Target, mycoredoxin from Actinomycetota: MRLAGDMSAFTMYTTPWCGFCFRLKGQLKREKIDFDEVNIEAQPDAAELVAKINNGNQTVPTLVFSDGSSMTNPSVREVTAKLATL

Starting nanobody, numbered sequentially along its chain: QVQLVESGGGVVQPGRSLRLSCAASGFIFGSIFLGWYRQAPGKQRELVASILIIDGTKNYADSVKGRFTISRDNSKNTMYLQMNSLKPEDTAVYYCATFYSSPGGSTIYWGQGTQVTVSS

Predicted starting complex, target first:
Amino acid sequence: MRLAGDMSAFTMYTTPWCGFCFRLKGQLKREKIDFDEVNIEAQPDAAELVAKINNGNQTVPTLVFSDGSSMTNPSVREVTAKLATL
Amino acid sequence: QVQLVESGGGVVQPGRSLRLSCAASGFIFGSIFLGWYRQAPGKQRELVASILIIDGTKNYADSVKGRFTISRDNSKNTMYLQMNSLKPEDTAVYYCATFYSSPGGSTIYWGQGTQVTVSS
Repeated sequence: MRLAGDMSAFTMYTTPWCGFCFRLKGQLKREKIDFDEVNIEAQPDAAELVAKINNGNQTVPTLVFSDGSSMTNPSVREVTAKLATL
Repeated sequence: QVQLVESGGGVVQPGRSLRLSCAASGFIFGSIFLGWYRQAPGKQRELVASILIIDGTKNYADSVKGRFTISRDNSKNTMYLQMNSLKPEDTAVYYCATFYSSPGGSTIYWGQGTQVTVSS
């Protein structure tokens, strides 16, 4: 949890054994992009949020940006393009 | 489509055994992982035992190793959790889960949960 006034550009919702999640995280780290990570297996309320975004499916990776928009299983290029607009 | 239904929970005294069942229905094409999780009051949900579908590899949380055994019967689309030597700290709602992967991402499906209460 971050304190008020110091927020990451997005939160990535993941599971520990998600191959897509592992690959995207590695790509983001190489681009030196910071983000918060939440494991939806551990937190049912996070899983519920992910389901609301994904038409009832707890699909990962799901990114929620500071402007409230979201992306499901995006490429790193899609993420960087989104960040440029924030 | 995919439905997971847990059964076999109940109230038992310490040292006793329970066997949980997770019956899967619907189409589970693409599942890569079967697991039992639990959530005790005031705690986060934790993985207790799992099976990888590709090679049958099983894994257990340290707190249950040697006491719990995960298994499955493919002919019945059912997996089991045999819980021996139960302790009060095993009290939790137990959930079965499966993980499905597709080009759009990876999706987890949960059962509704079954209560296990171990009390003296």

Every structure here is computed, and every statement about binding is inferred from those models, with nothing measured.

Re: T107->H + Y109->Q on the starting binder, the design is predicted to bind the target far more loosely. Both positions are in CDR3. T107 lies against target N57 and Q58 and hydrogen-bonds to target T59, while Y109 only grazes target N57. The mutant has no reliable placement on the target, so its new contacts cannot be read. T107 has more to lose and is the likelier cause, but this pair does not separate the mutations.

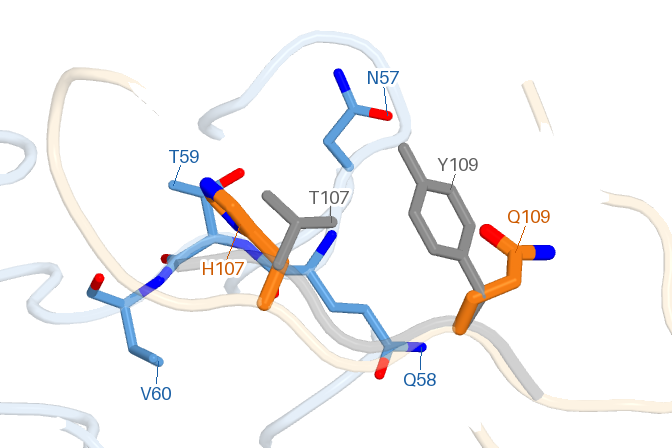
T107->H + Y109->Q laid onto the earlier design's pose, with old side chains in gray, new ones in orange and target N57, Q58, T59 and V60 in blue. These views use one predicted model apiece and draw its polar contacts as dashes; the text goes by what most predictions agree on, which may be fewer bonds.

When S106->R + I108->V is introduced into the current lead, still the starting design, predicted binding is greatly weakened. These CDR3 residues form main-chain hydrogen bonds, S106 with target V60 and I108 with target Q58. After the change, the model settles on no dependable complex. A long, charged arginine may be hard to fit where the backbones run so close, though shortening I108 could also contribute.

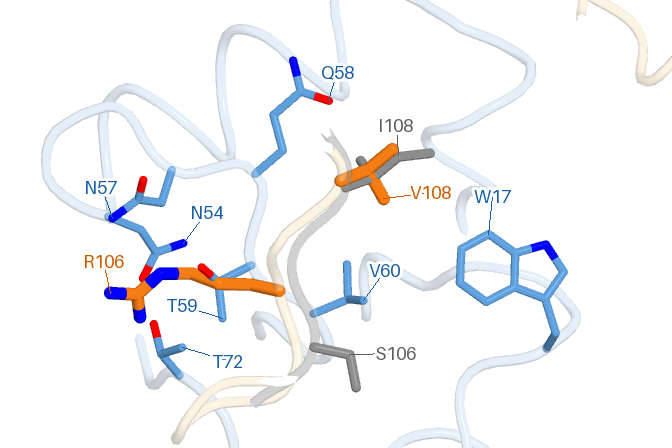
S106->R + I108->V laid onto the earlier design's pose, near target W17, N57, Q58, T59 and V60.

The binder with S106->H should bind the target less avidly than the current lead. Histidine could in principle keep serine's backbone hydrogen bond to target V60, but the modelled complex is too uncertain to say whether it does. A reasonable inference is that the imidazole ring is too bulky or too polar for the surroundings.

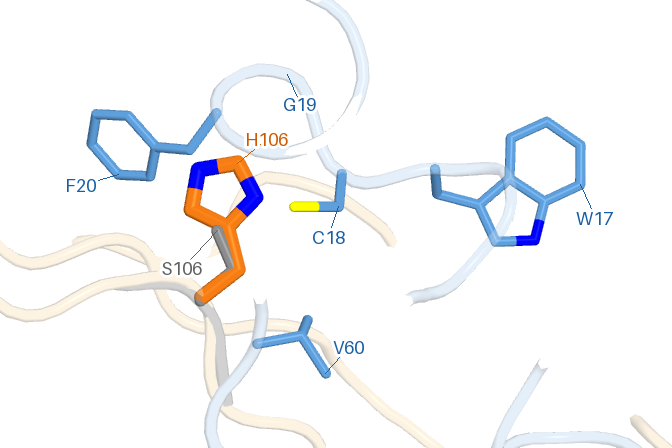
S106->H beside target W17, C18, G19, F20 and V60.

Re: S106->Y on this binder, the prediction is much looser binding. The lead's backbone pairing with target V60 gives way to a complex that cannot be placed with any certainty. Tyrosine might seem a good partner for the nearby target aromatics W17 and F20. Taken with histidine, however, the result suggests too little room for a ring at this position.

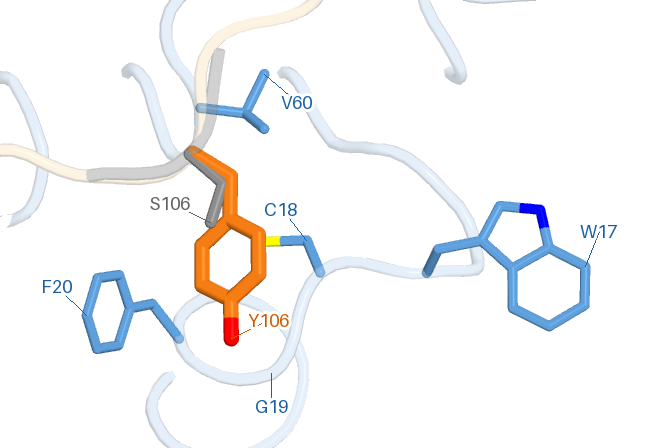
S106->Y with target W17, C18, G19, F20 and V60.

When G105->I is introduced into the current lead, computed binding is sharply weakened. This CDR3 glycine skims target F20, T59, V60 and N73, and the isoleucine design has no well-defined binding position. Glycine allows both a close approach and backbone angles that a beta-branched residue resists, so either crowding or a distorted loop could explain the loss.

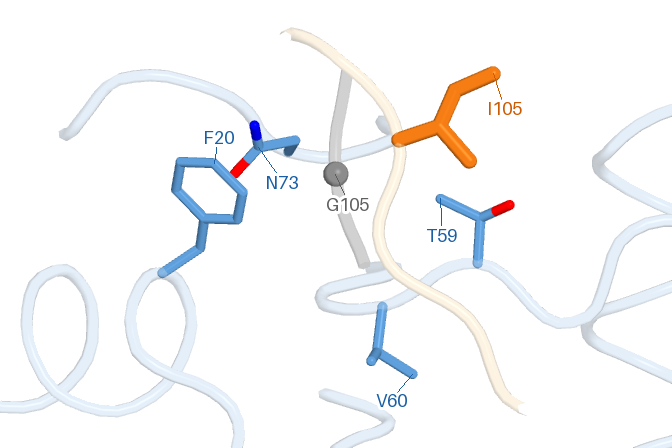
G105->I laid onto the earlier design's pose, among target F20, T59, V60 and N73.

The binder with S106->V is expected to bind the target more avidly than the current lead. Valine keeps the backbone hydrogen bond to target V60 and adds packing against target C18 and F20. Elsewhere, binder L52 gains contact with target W17, while binder Q44, F99 and W110 lose their packing against target A42, C18 and E41, respectively. A compact nonpolar side chain seems to suit this hydrophobic patch well enough to outweigh those losses. S106->V is carried forward in the new lead.

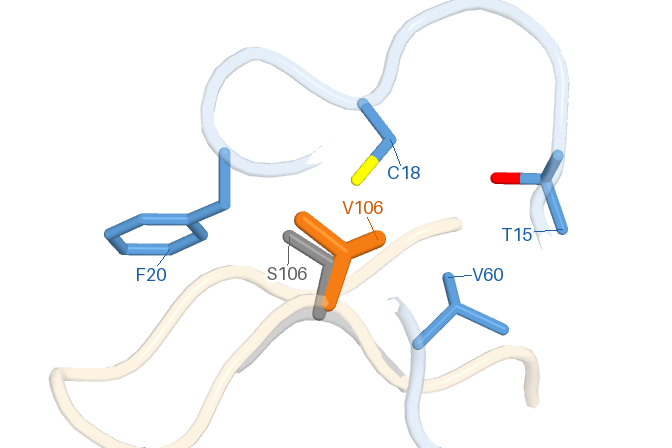
S106->V next to target T15, C18, F20 and V60.

Re: F99->I on this binder, the design is modelled as binding far more loosely. In the current lead, this CDR3 phenylalanine touches target T15, W17 and E41. Isoleucine retains only the W17 contact, and the binder shifts on the target. Being hydrophobic is apparently not enough here: the shorter, branched side chain probably cannot span the surface that the ring covers.

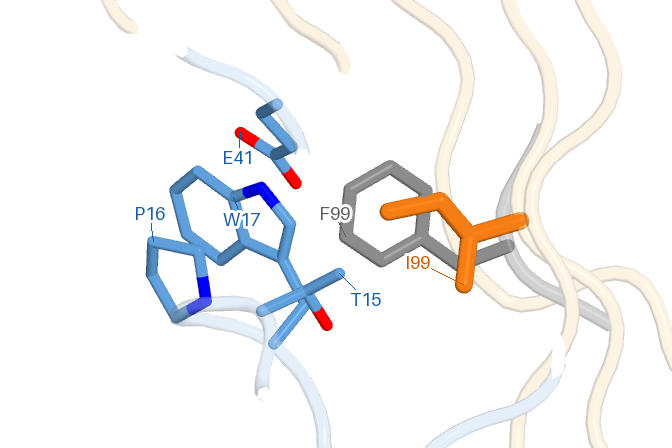
F99->I with target T15, P16, W17 and E41.

When T107->Y is introduced into the current lead, predicted binding is severely weakened. Threonine rests against target Q58 and hydrogen-bonds to target T59, whereas the tyrosine design yields no trustworthy complex. Tyrosine also has a hydroxyl, but carries it at the far end of a large ring. It is probably unable to make the same bond, and may crowd the backbone pairing on either side.

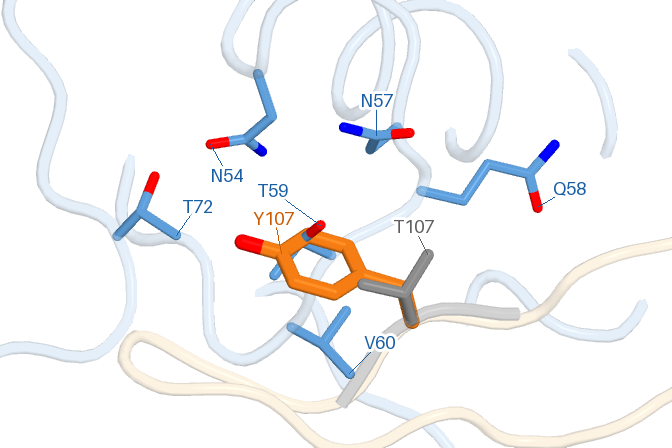
T107->Y laid onto the earlier design's pose, near target N57, Q58, T59 and V60.

The binder with V106->N should bind the target much less avidly than the current lead. Valine's packing against target C18 and F20 and its backbone bond to target V60 can no longer be traced, because the mutant's placement is uncertain. Asparagine is close to valine in size, which points to polarity or shape as the problem. Its amide would likely give up water with little compensation from this nonpolar patch.

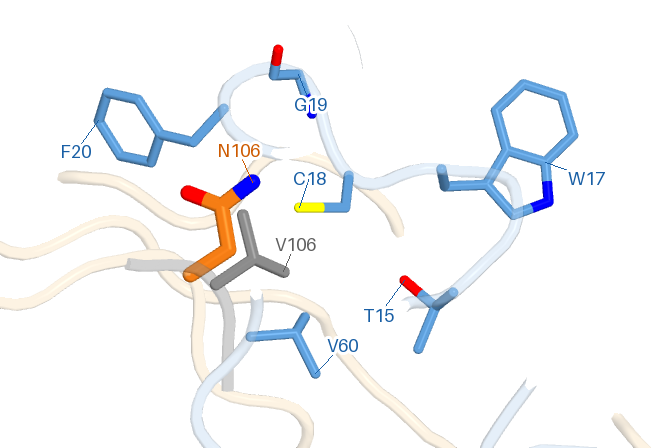
V106->N among target T15, W17, C18, G19, F20 and V60.

Re: F33->Y + V106->N on this binder, far looser binding is predicted. In the lead, F33 in CDR1 leans on target W17, and V106 meets target C18, F20 and V60. No convincing arrangement emerges for the double mutant. V106->N causes a large loss by itself, so this design says little about whether position 33 accepts an added hydroxyl.

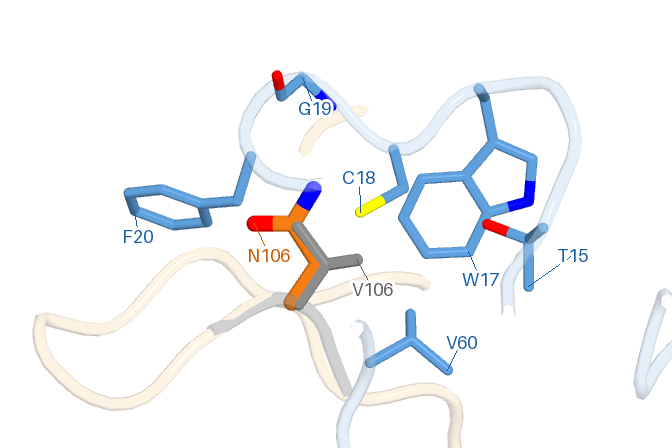
The V106->N mutation of this pair, with target T15, W17, C18, G19, F20 and V60.

When S101->T + T107->S is introduced into the current lead, modelled binding is weakened. CDR3 position 101 only brushes target F20, as either serine or threonine. At 107, serine preserves the hydrogen bond to target T59 but gives up the packing against target Q58. That suggests a role for the methyl group of T107, although an effect of S101->T cannot be excluded.

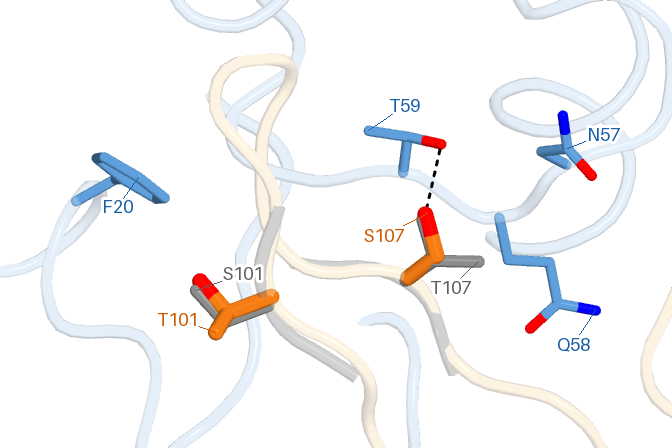
S101->T + T107->S with target F20, N57, Q58 and T59.

The binder with G104->Q should bind the target about as avidly as the current lead. Glycine and glutamine both make only glancing contact with target T59, T72 and N73. This CDR3 position appears to have room for a side chain, perhaps because it can point toward solvent, but the amide finds no firm partner. The mutation is not carried forward.

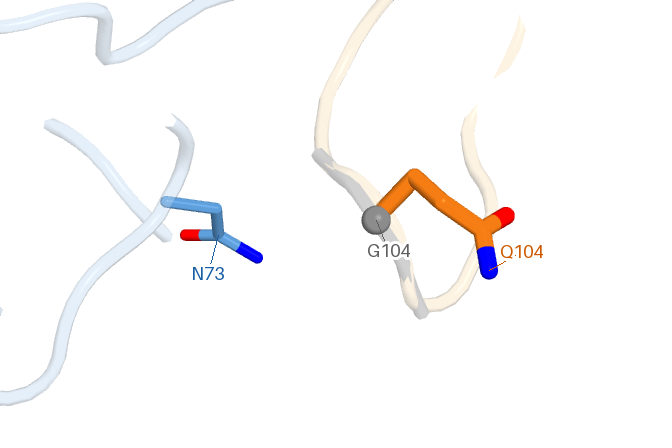
G104->Q near target N73.

Re: T107->L on this binder, the design is expected to bind much more loosely. Leucine has no hydroxyl to replace threonine's hydrogen bond to target T59, and the model is too unsure of the complex to show whether contact with target Q58 survives. Alongside the histidine, tyrosine and serine designs, this suggests that position 107 needs both small size and a hydroxyl close to the backbone.

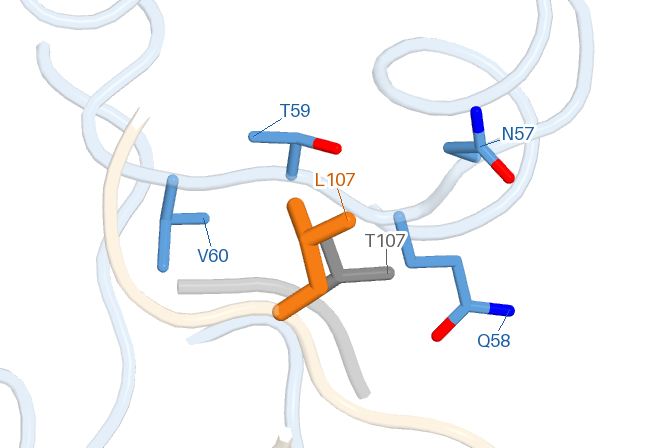
T107->L laid onto the earlier design's pose, beside target N57, Q58, T59 and V60.

When Y100->I is introduced into the current lead, predicted binding is improved. Neither residue at this CDR3 position makes lasting contact with the target, and the contact gained is elsewhere, between binder T107 and target N57. Direct contacts therefore do not explain the result. Isoleucine may favor a loop shape that presents the nearby residues better. Y100->I joins S106->V in the lead.

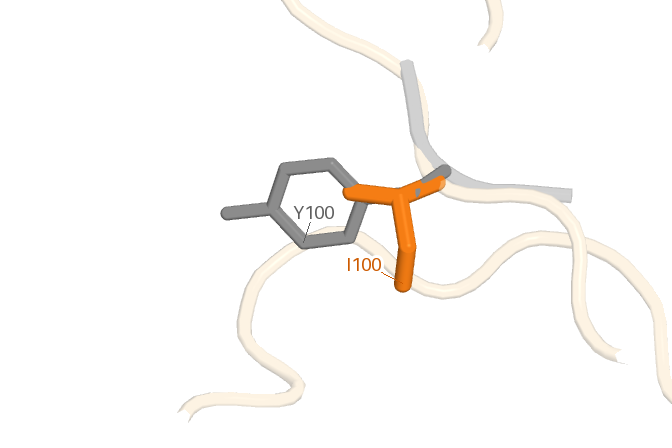
Y100->I, with no target residue close enough to be drawn.

The binder with F33->L + G105->H should bind the target far less avidly than the current lead. The pair removes an aromatic partner of target W17 and puts a ring where glycine passes close to target F20, T59, V60 and N73. The resulting interface is unresolved. G105->I makes crowding at 105 a plausible cause, but F33->L is not tested alone and may share the blame.

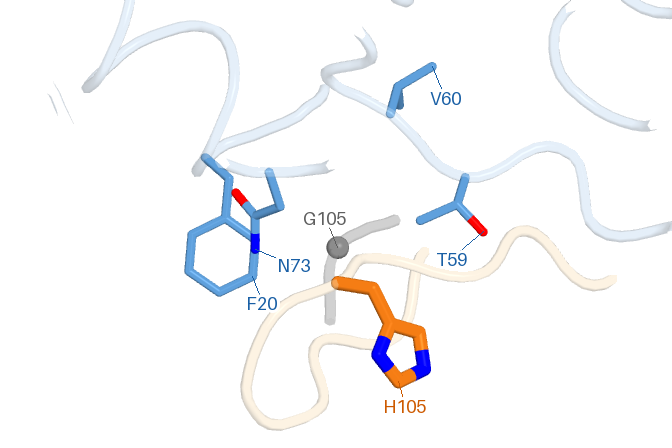
The G105->H mutation of this pair, with target F20, T59, V60 and N73.

Re: L52->H + V106->T on this binder, the computed result is looser binding. Position 52 in CDR2 touches target W17 as either leucine or histidine. T106 keeps the contact with target C18 and the backbone bond to target V60, but loses target F20. Threonine is nearly valine's shape, with a hydroxyl in place of a methyl, so a poorer hydrophobic match is a likely explanation. The more polar residue at 52 may also carry a cost.

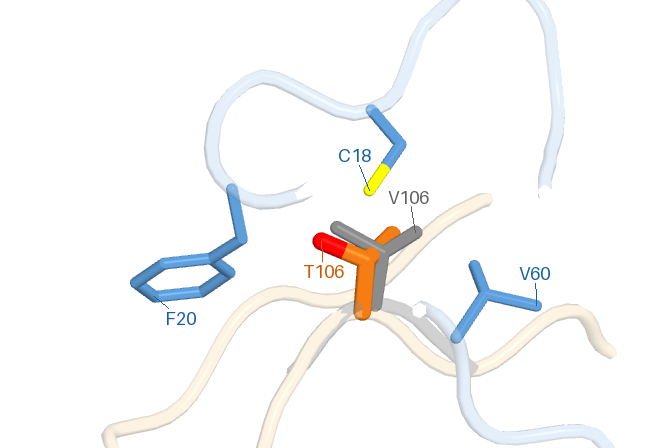
The V106->T mutation of this pair, beside target C18, F20 and V60.

When S101->P + S102->T is introduced into the current lead, binding is predicted to be greatly weakened. Both CDR3 serines lightly touch target F20. T102 still does, while P101 has no consistent target contact. So small a change in contacts does not account for so large a loss. Proline restricts the backbone and removes an amide hydrogen, which could misshape the loop, but the pair does not isolate it.

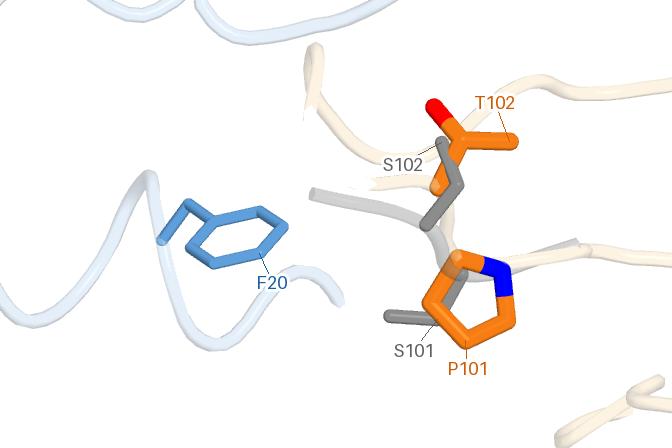
S101->P + S102->T near target F20.

The binder with S31->V + F99->M is expected to bind the target more avidly than the current lead. Position 31 in CDR1 has no persistent target contact before or after. M99 keeps phenylalanine's contacts with target T15, W17 and E41. Binder L47 now meets target W17, while binder T107 loses its packing against target N57. Long, flexible methionine may provide the reach that isoleucine lacks while letting its neighbors settle around the tryptophan, but an indirect effect of V31 is also possible. Both mutations are carried forward.

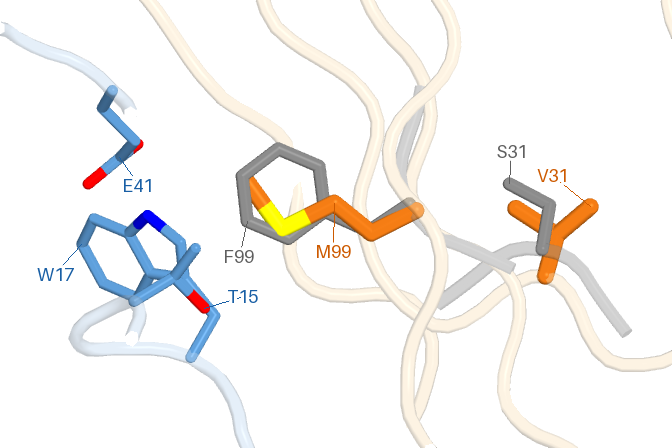
S31->V + F99->M with target T15, W17 and E41.

The best design overall carries S31->V + F99->M + Y100->I + S106->V. It is predicted to bind far better than the starting nanobody, and its interface is modelled with confidence.

Final sequence: QVQLVESGGGVVQPGRSLRLSCAASGFIFGVIFLGWYRQAPGKQRELVASILIIDGTKNYADSVKGRFTISRDNSKNTMYLQMNSLKPEDTAVYYCATMISSPGGVTIYWGQGTQVTVSS

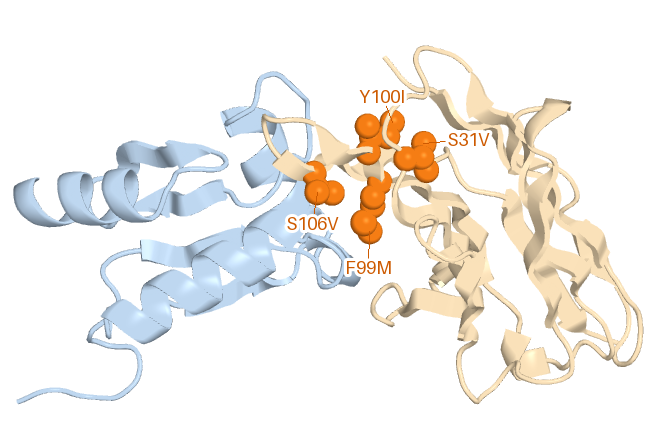
The whole final complex, with the target in pale blue, the binder in pale orange and the side chains that differ from the start as orange spheres.

The predictions favor a binder whose CDR3 runs closely along the target's Q58 to V60 loop. Binder V106 and I108 pair their backbones with target V60 and Q58, T107 hydrogen-bonds to target T59 between them, and the backbone of binder P103 bonds to target N73. Position 106 does best with a compact hydrophobic side chain, valine among those tried, against target C18 and F20. Position 107 does best with threonine, and I108 adds nonpolar contact with target T15 and I40.

The models also favor hydrophobic cover for target W17, supplied by binder F33, L47, L52 and M99. Position 99 appears to need enough reach to meet target T15 and E41 as well, which methionine and phenylalanine both have. The binder's framework adds hydrogen bonds, from Y37 and R45 to target E41 and from W110 to target Q58, though these residues are never varied. Away from direct contact, isoleucine is preferred to tyrosine at binder position 100, and at the edge of the interface glutamine is tolerated at 104.

In the binder, the predictions argue against rings or asparagine at 106, large side chains at 107, isoleucine at 99 and bulky replacements for G105. Arginine or threonine at 106, serine at 107 and proline at 101 also look unfavorable, with less certainty because each appears only alongside another mutation.